Stepwise changes to a minibinder against Leptospira ryugenii TolC

The target is the outer membrane protein TolC from Leptospira ryugenii, possibly a single domain of it.

Target sequence: MKIDEALQIMQSSLDSLKESEVIKVSIKVTPELVLLGKGSPFDSLGFVTLMTEMEDRMSRLTGQDIFFNIMEVSNFNIDNPFLSAQAFGEYMISLV

Starting binder sequence: QKLKFLQSVIEAKDIDEVIKYVIRLVLKFSGGKNIIKIVPQEIKTPNKKIFVFPVYFDDDDDDDDDDLSAAVVVRPLKKNPYKFRAIFLFN

Predicted structure:
Amino acid sequence: MKIDEALQIMQSSLDSLKESEVIKVSIKVTPELVLLGKGSPFDSLGFVTLMTEMEDRMSRLTGQDIFFNIMEVSNFNIDNPFLSAQAFGEYMISLV
Amino acid sequence: QKLKFLQSVIEAKDIDEVIKYVIRLVLKFSGGKNIIKIVPQEIKTPNKKIFVFPVYFDDDDDDDDDDLSAAVVVRPLKKNPYKFRAIFLFN
């Protein structure tokens, strides 16, 4: 998996959440998009629903049960949480 | 409030057992805040149905809405109808 493919999985997941009205606005995935932490457009519901949708898409694409754990993302610190789309995309690559 | 993140795969006979699990999880990690309600919902996404548990807390602000600081999302696993994937965030 390449980073562009990971970012596309994120984009497709967000488009589905907008269509299902889980999020209120269309969100463009850039590497700098903040998924969690200061500057994130997501509340707790938006974040966990996004994770769930991306897990499902990755599991279907790879044929493996993919389960995210953000505590495993490189340089993620629970006491000062910050998670960009780039960093999460690199984490997604590491799982396949 | 410190971030709390948990993820698991659970075994449950049905959605009622899942709801009991979610309630215990939320109570354990609520941080002592007053929980007003947990509202189980089924949300249809284009690809699947998921079970969503927004958690509403009492907020001392003059806002007209309760505080939604936590949520649990649960999805059934396709290969085993007695297994469910759960993700919890308290932010």

All structures and binding effects here are computational predictions, not experimental measurements.

Candidate 1 changes the starting binder by Asn47→Ala, Leu68→Pro, Leu77→Lys and Phe88→Met. Loop residues Asn47 and Leu77 rest on target Arg60 and Phe67, respectively; the other two only graze the target. For binding, the set is predicted to be strongly detrimental. No reliable pose emerges, leaving the cause unresolved, and the starting binder remains the working design.

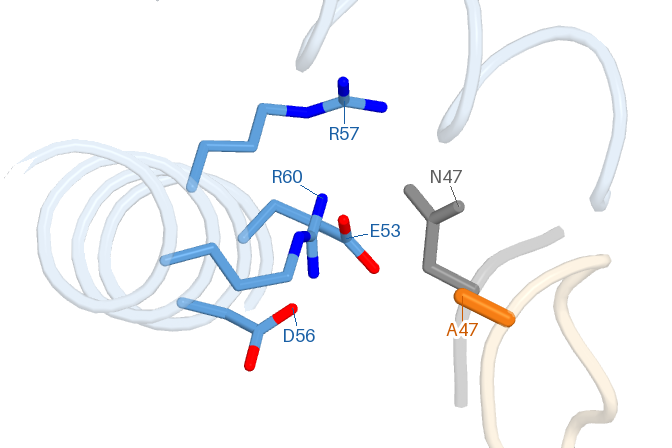
Asn47→Ala near target Asp56 and Arg60, with the old side chain gray, the new one orange and target residues blue. Here and below, any dashes link polar atoms that lie close in one sampled model; the text follows the consensus of the predictions, so the two can differ.

Candidate 2 carries Gln7→Val, Lys48→Leu, Leu68→Arg and Ala70→Gln. Gln7 lies against target Asn69, Lys48 forms a salt bridge with target Asp56, and the others make glancing contact. The variant shows reduced predicted binding. Leu48 lies along target Thr52, Glu53 and Asp56 without pairing charges, Val7 leaves target Asn69, and Arg68 and Gln70 find no steady partner. These losses may add up.

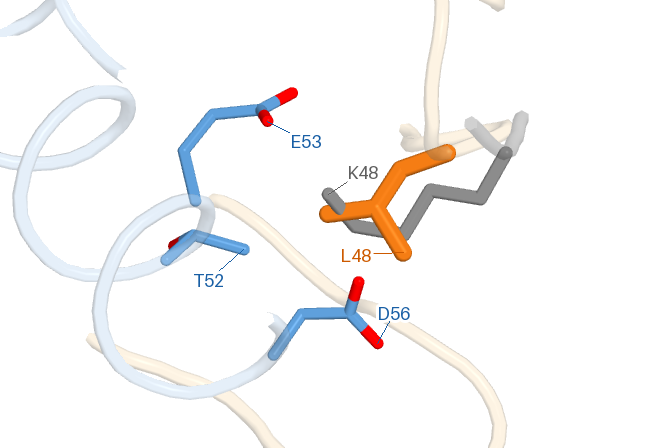
Lys48→Leu beside target Thr52, Glu53 and Asp56.

Candidate 3 alters two strands with Ala71→Gly, Arg85→Asp, Ile87→Leu and Leu89→Ala. Arg85 pairs with target Glu55, rests on target Phe67 and hydrogen-bonds to the target Phe68 backbone. Ala71 touches target Ser44 and Leu45, Ile87 target Val48 and Met51, and Leu89 target Ser44 and Phe47. For this binder, the changes are predicted to hinder binding greatly. The pose shifts, Asp85 lacks arginine's polar links, and Leu87 and Ala89 lose target Met51 and Phe47. Both charge pairing and hydrophobic cover probably suffer.

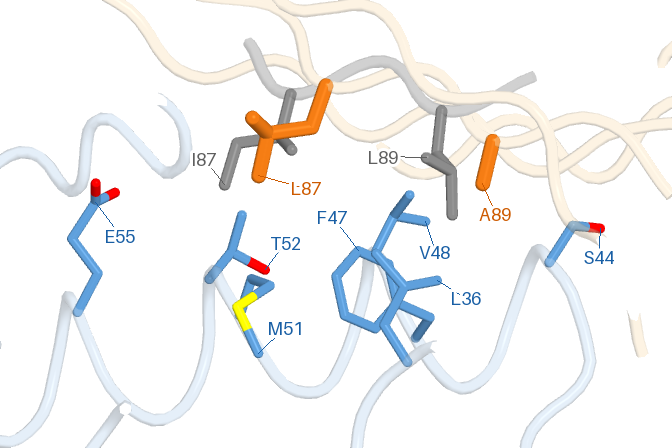
Ile87→Leu and Leu89→Ala near target Phe47, Val48 and Met51.

Candidate 4 combines Leu3→Pro, Thr45→Ile, Arg85→Tyr and Asn91→Gln. Leu3 nestles against target Leu36, Ile78 and Pro81, Arg85 holds target Glu55, and the others skim the surface. The computed effect on binding is strongly detrimental. No dependable complex is obtained; the loss of leucine's reach or arginine's charge could be responsible.

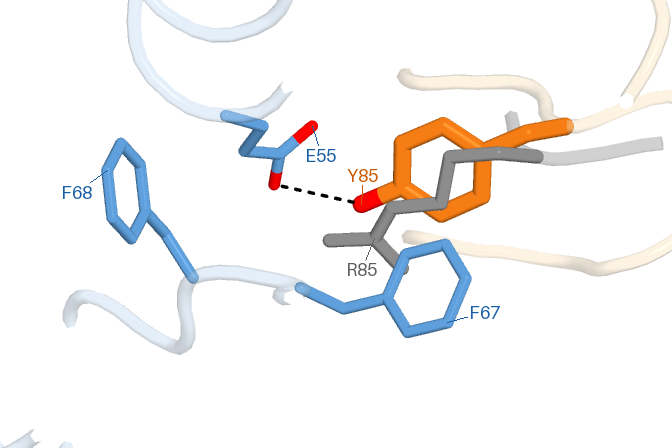
Arg85→Tyr beside target Glu55, Phe67 and Phe68.

Candidate 5 introduces Lys2→Arg, Phe5→Lys, Lys48→Pro and Leu89→Phe. Lys2 brushes target Asp79, Phe5 sits on target Ile70, Lys48 pairs with target Asp56, and Leu89 covers target Phe47. The variant shows greatly reduced predicted binding and cannot be placed with confidence. Lysine is a poor partner for isoleucine, and proline may disrupt its strand.

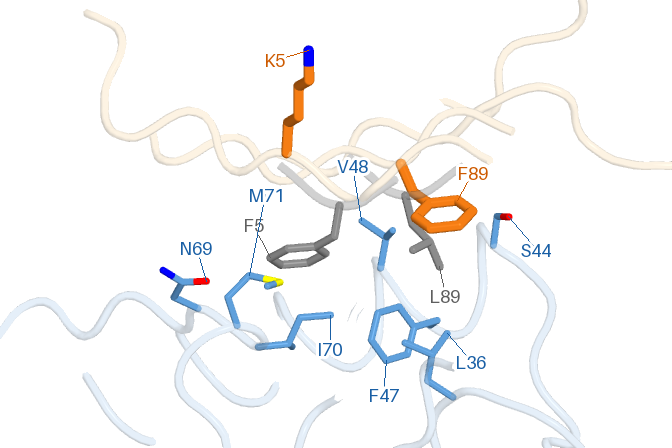
Leu89→Phe and Phe5→Lys near target Phe47 and Ile70.

Candidate 6 makes Leu3→Met, Ala70→Val, Arg85→Ile and Ile87→Phe. Ala70 grazes target Ser44, while the others engage target Leu36, Glu55 and Val48, among other residues. These changes are expected to hinder binding severely. The pose is uncertain, but isoleucine cannot supply Arg85's polar bonds, and phenylalanine may crowd the target helix.

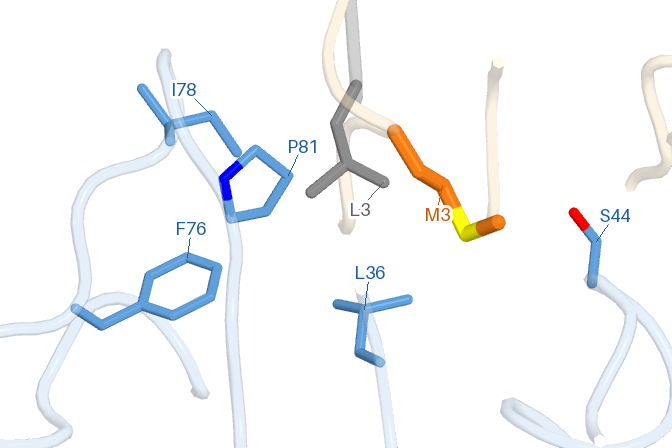
Leu3→Met, overlaid on the earlier pose, near target Leu36, Ile78 and Pro81.

Candidate 7 carries Lys2→Pro, Leu68→Arg, Ala70→Ser and Arg75→Lys. Strand residue Arg75 touches target Thr52 and pairs with target Glu55; the rest make marginal contact. For binding, the combination is predicted to be detrimental. Lys75 keeps those partners and adds a salt bridge to target Asp56, whereas Pro2 and Arg68 disengage. Leu68→Arg, shared with candidate 2, is a possible but unproven cause.

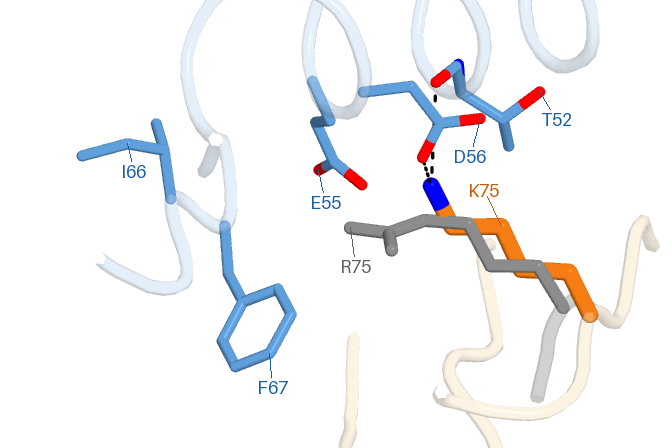
Arg75→Lys beside target Thr52, Glu55 and Asp56.

Candidate 8 introduces Val18→Ala, Pro54→Glu, Phe90→Glu and Asn91→Gln. Only the terminal Asn91 reaches the target, brushing its Leu36 and Ser44. The variant shows improved predicted binding and becomes the working design, with all four changes carried forward. The longer Gln91 rests on target Leu36 and hydrogen-bonds to target Ser44, which also gains bonds from binder Ser69 and the binder Leu89 backbone. Glu54 meets target Leu45, though close to the like charge of target Asp43. Better engagement of that serine may explain the gain.

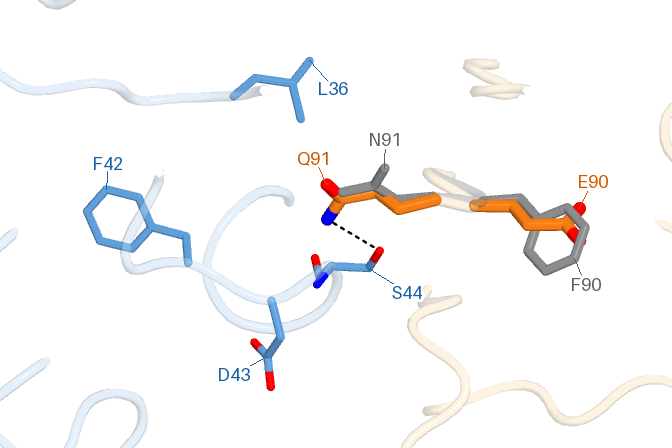
Asn91→Gln and Phe90→Glu near target Leu36 and Ser44.

Candidate 9 applies Lys48→Leu, Val52→Ile, Ser69→Val and Arg85→Pro to this new working design. Lys48 now pairs with target Glu53 and Asp56, Val52 touches target Leu45, Ser69 bonds to target Ser44, and Arg85 holds target Glu55. The changes are predicted to hinder binding greatly. Ile52 keeps its contact, but Val69 retains only the bond from its backbone, and Leu48 and Pro85 form no salt bridges. Stripping out so many polar groups is probably costly.

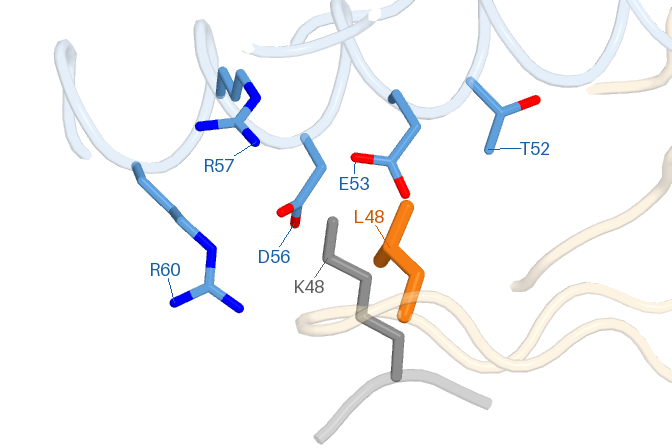
Lys48→Leu near target Glu53, Asp56 and Arg57.

Candidate 10 combines Thr45→Leu, Lys48→Gln, Val72→Ala and Lys78→Pro. Thr45 grazes target Ser20 and Glu53, and Lys48 pairs with target Glu53 and Asp56 but lies near the positive target Arg57. Val72 brushes target Val48, and Lys78 has no steady partner. For binding, the set is predicted to be beneficial, and all four changes enter the working design. Leu45 lies against target Thr49 and Glu53, while Gln48 stays on target Asp56. Added packing and relief of charge repulsion may outweigh the lost salt bridges.

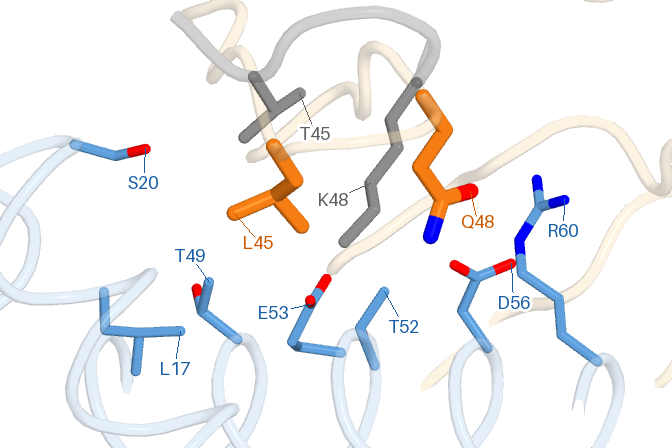
Lys48→Gln and Thr45→Leu near target Thr49, Glu53 and Asp56.

Candidate 11 makes Arg24→Lys, Asn47→Arg, Leu68→Asp and Val73→Thr. Helix residue Arg24 has no steady partner, and Asn47 contacts target Arg60. Leu68 now rests on target Asp43 and shares a backbone hydrogen bond with target Ser44, while Val73 covers target Val48 and Thr52. The variant shows greatly reduced predicted binding, with no trustworthy pose. Asp68 might repel target Asp43, and Thr73 would bring a hydroxyl to a largely nonpolar contact.

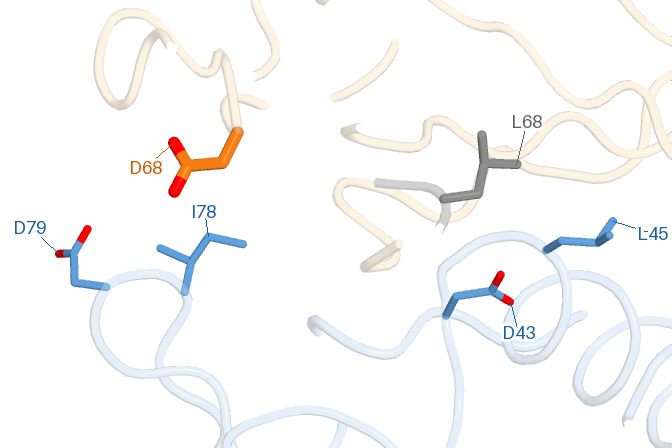
Leu68→Asp, overlaid on the earlier pose, near target Asp43 and Leu45.

Candidate 12 changes loops through Asn47→Arg, Asp67→Ile, Ser69→Lys and Lys79→His. Asn47 touches target Arg60, Asp67 grazes target Asp43, and Ser69 and Lys79 hydrogen-bond to target Ser44 and Gly63, respectively. The set is predicted to be roughly binding-neutral and is not kept. Arg47 stays against target Arg60 despite their like charges, Lys69 preserves the backbone bond, and Ile67 and His79 disengage. These positions seem tolerant, so Arg47 alone is unlikely to explain candidate 11.

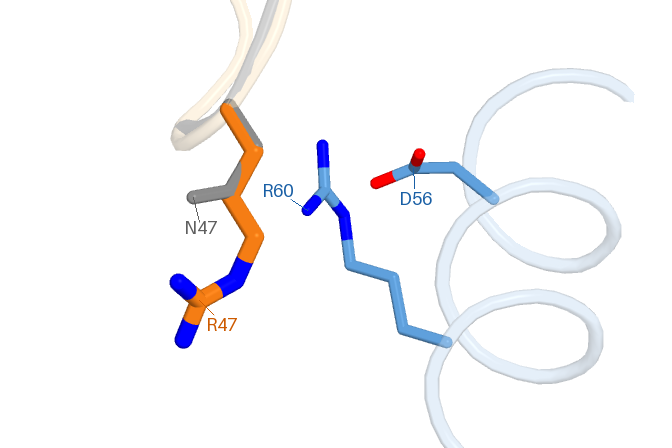
Asn47→Arg beside target Asp56 and Arg60.

Candidate 13 carries Lys2→Met, Val9→Ile, Gln41→Asn and Arg75→Tyr. Lys2 and Arg75 form salt bridges with target Asp79 and Glu55, respectively, Val9 touches target Phe67, and Gln41 brushes target Leu45. For binding, the changes are predicted to be about neutral, and the working design stands. Both bridges disappear, but Ile9 keeps its contact, and Tyr75 rests on target Thr52 and hydrogen-bonds to target Glu55, perhaps compensating.

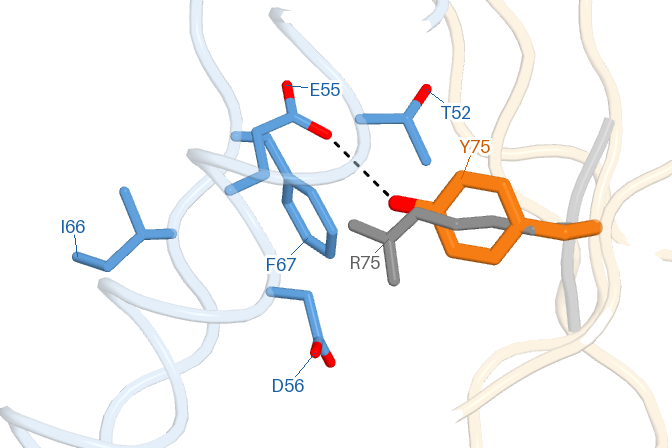
Arg75→Tyr near target Thr52 and Glu55.

Candidate 14 introduces Leu68→Ala, Arg75→Ile, Leu77→Met and Leu89→Ile. The old residues engage target Asp43, Glu55, Phe67 and Phe47, in that order. The variant shows sharply reduced predicted binding. Met77 and Ile89 keep their partners, but Ala68 loses contact and Ile75 touches only target Thr52. Unlike tyrosine, isoleucine cannot hydrogen-bond to the glutamate, which may contribute, as may weakened contacts along the binder's first strand.

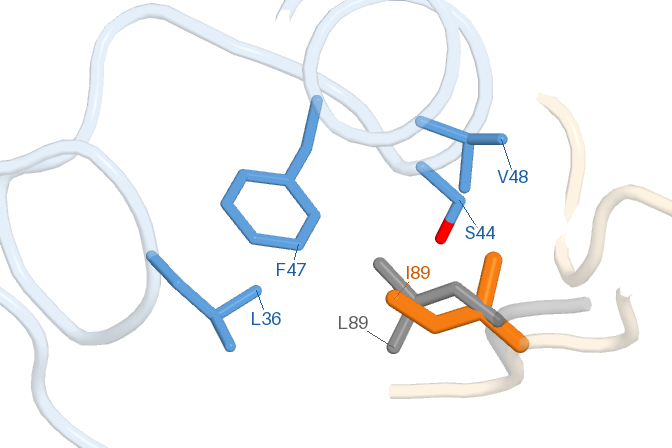
Leu89→Ile near target Ser44, Phe47 and Val48.

Candidate 15 makes the strand changes Ile43→Lys, Ile50→Phe, Glu54→Lys and Ile87→Thr. The isoleucines sit on target Val22, Thr52 and Val48, respectively, and Glu54 grazes target Leu45. The changes are predicted to hinder binding greatly. Each new residue keeps its partner, and Lys43 and Phe50 reach further neighbors, so these contacts do not explain the result. Placing polar side chains against the target's valines is one possibility.

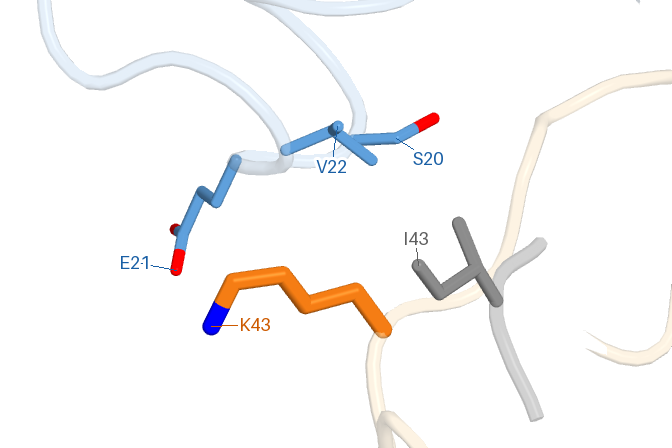
Ile43→Lys near target Ser20 and Val22, with the old binder overlaid on the new pose.

Candidate 16 combines Gln7→His, Ile50→Val, Glu54→Tyr and Arg85→Trp. The original residues meet target Asn69, Thr52, Leu45 and Glu55, in turn. The computed effect on binding is strongly detrimental. No credible pose is found; the bulky, uncharged tryptophan may be unable to stand in for arginine.

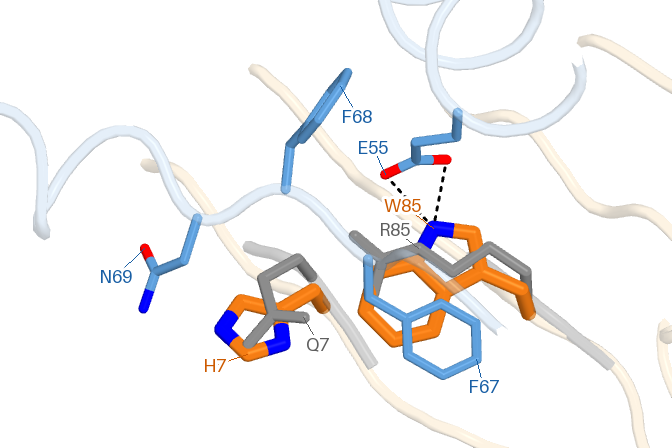
Arg85→Trp and Gln7→His near target Glu55, Phe67 and Asn69.

Candidate 17 carries Pro46→Tyr, Lys79→Tyr, Arg85→Tyr and Leu89→Thr, at positions contacting target Ser16, Gly63, Glu55 and Phe47, respectively. The variant shows greatly reduced predicted binding, and its placement is unresolved. Tyr85 again removes a positive charge, and Thr89 would offer less nonpolar surface to the target's ring.

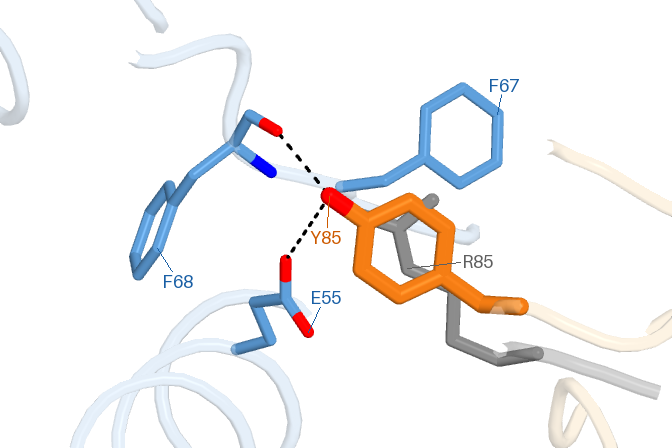
Arg85→Tyr beside target Glu55, Phe67 and Phe68.

Candidate 18 introduces Gln7→Ser, Pro46→Ile, Arg85→Met and Leu89→Ala, whose predecessors touch target Asn69, Ser16, Glu55 and Phe47. The changes are expected to hinder binding severely. Ser7 bonds to the target Phe68 backbone, but Ile46 and Ala89 only skim the surface, and binder Leu3 leaves its hydrophobic patch. Met85 lies against target Glu55 and Phe67 without polar bonds, suggesting that a long side chain is not enough.

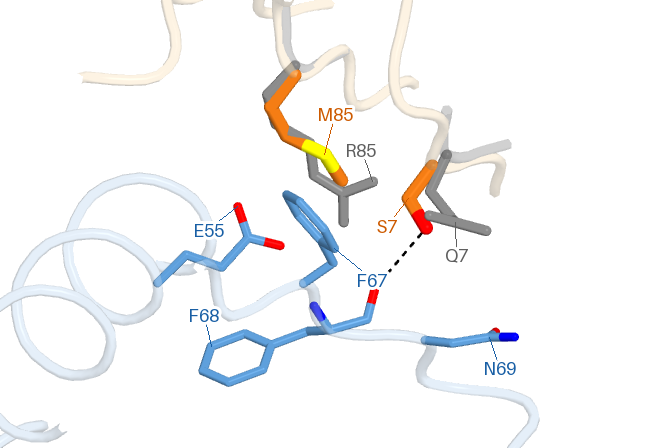
Arg85→Met and Gln7→Ser near target Glu55, Phe68 and Asn69.

Candidate 19 makes Lys2→Asp, Gln7→Pro, Asp66→His and Arg85→Met. Lys2 and Arg85 pair with target Asp79 and Glu55, Gln7 touches target Asn69, and Asp66 has no steady partner. For binding, the set is predicted to be strongly detrimental. Pro7 keeps its contact and His66 grazes target Asp43, but both salt bridges vanish. Since candidate 13 tolerates losing Lys2, likelier causes are Met85, the charge reversal at position 2, or proline within a strand.

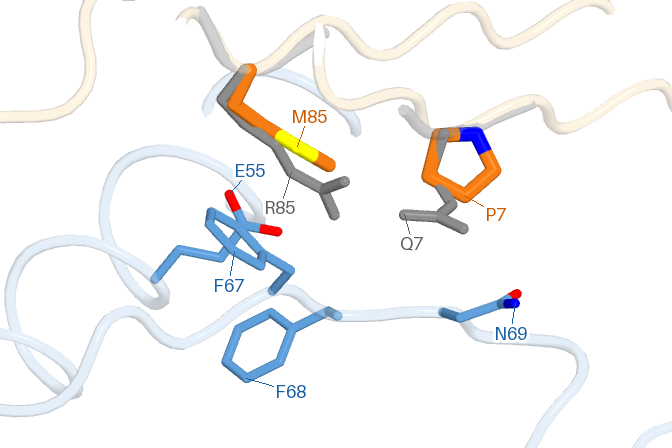
Arg85→Met and Gln7→Pro near target Glu55, Phe67 and Asn69.

The best design overall is candidate 10, which includes the changes from candidate 8. It has a confidently modelled interface and better predicted binding than the starting binder.

Final binder sequence: QKLKFLQSVIEAKDIDEAIKYVIRLVLKFSGGKNIIKIVPQEIKLPNQKIFVFEVYFDDDDDDDDDDLSAAAVVRPLPKNPYKFRAIFLEQ

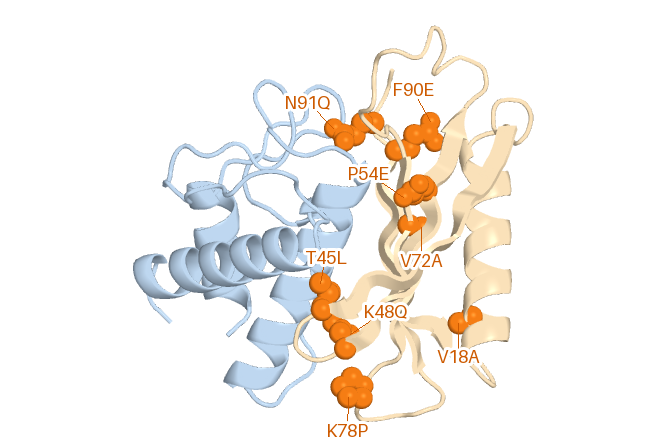
The final complex, with the target pale blue, the binder pale orange and side chains that differ from the start as orange spheres.

Because changes always come in groups, preferences at single positions are inferences. The predictions most consistently favor binder Arg85, which joins target Glu55, Phe67 and Phe68; every candidate replacing it fares much worse. They also favor aliphatic residues at binder Val73, Ile87 and Leu89 over the target helix bearing Phe47 and Val48, with Leu3 on target Leu36, Ile78 and Pro81, and Phe5 on target Ile70. Binder position 75 appears to need a hydrogen-bond donor for target Glu55, and position 68 appears best left as leucine.

The predicted gains accompany binder Gln91 reaching target Leu36 and Ser44, binder Leu45 on target Thr49 and Glu53, and a polar but uncharged binder Gln48 beside target Asp56. Binder positions 2, 47, 69 and 79 allow some variation. The predictions disfavor shrinking the hydrophobic contacts or making them polar, placing proline in contacting strands, and removing the polar partners of target Glu55.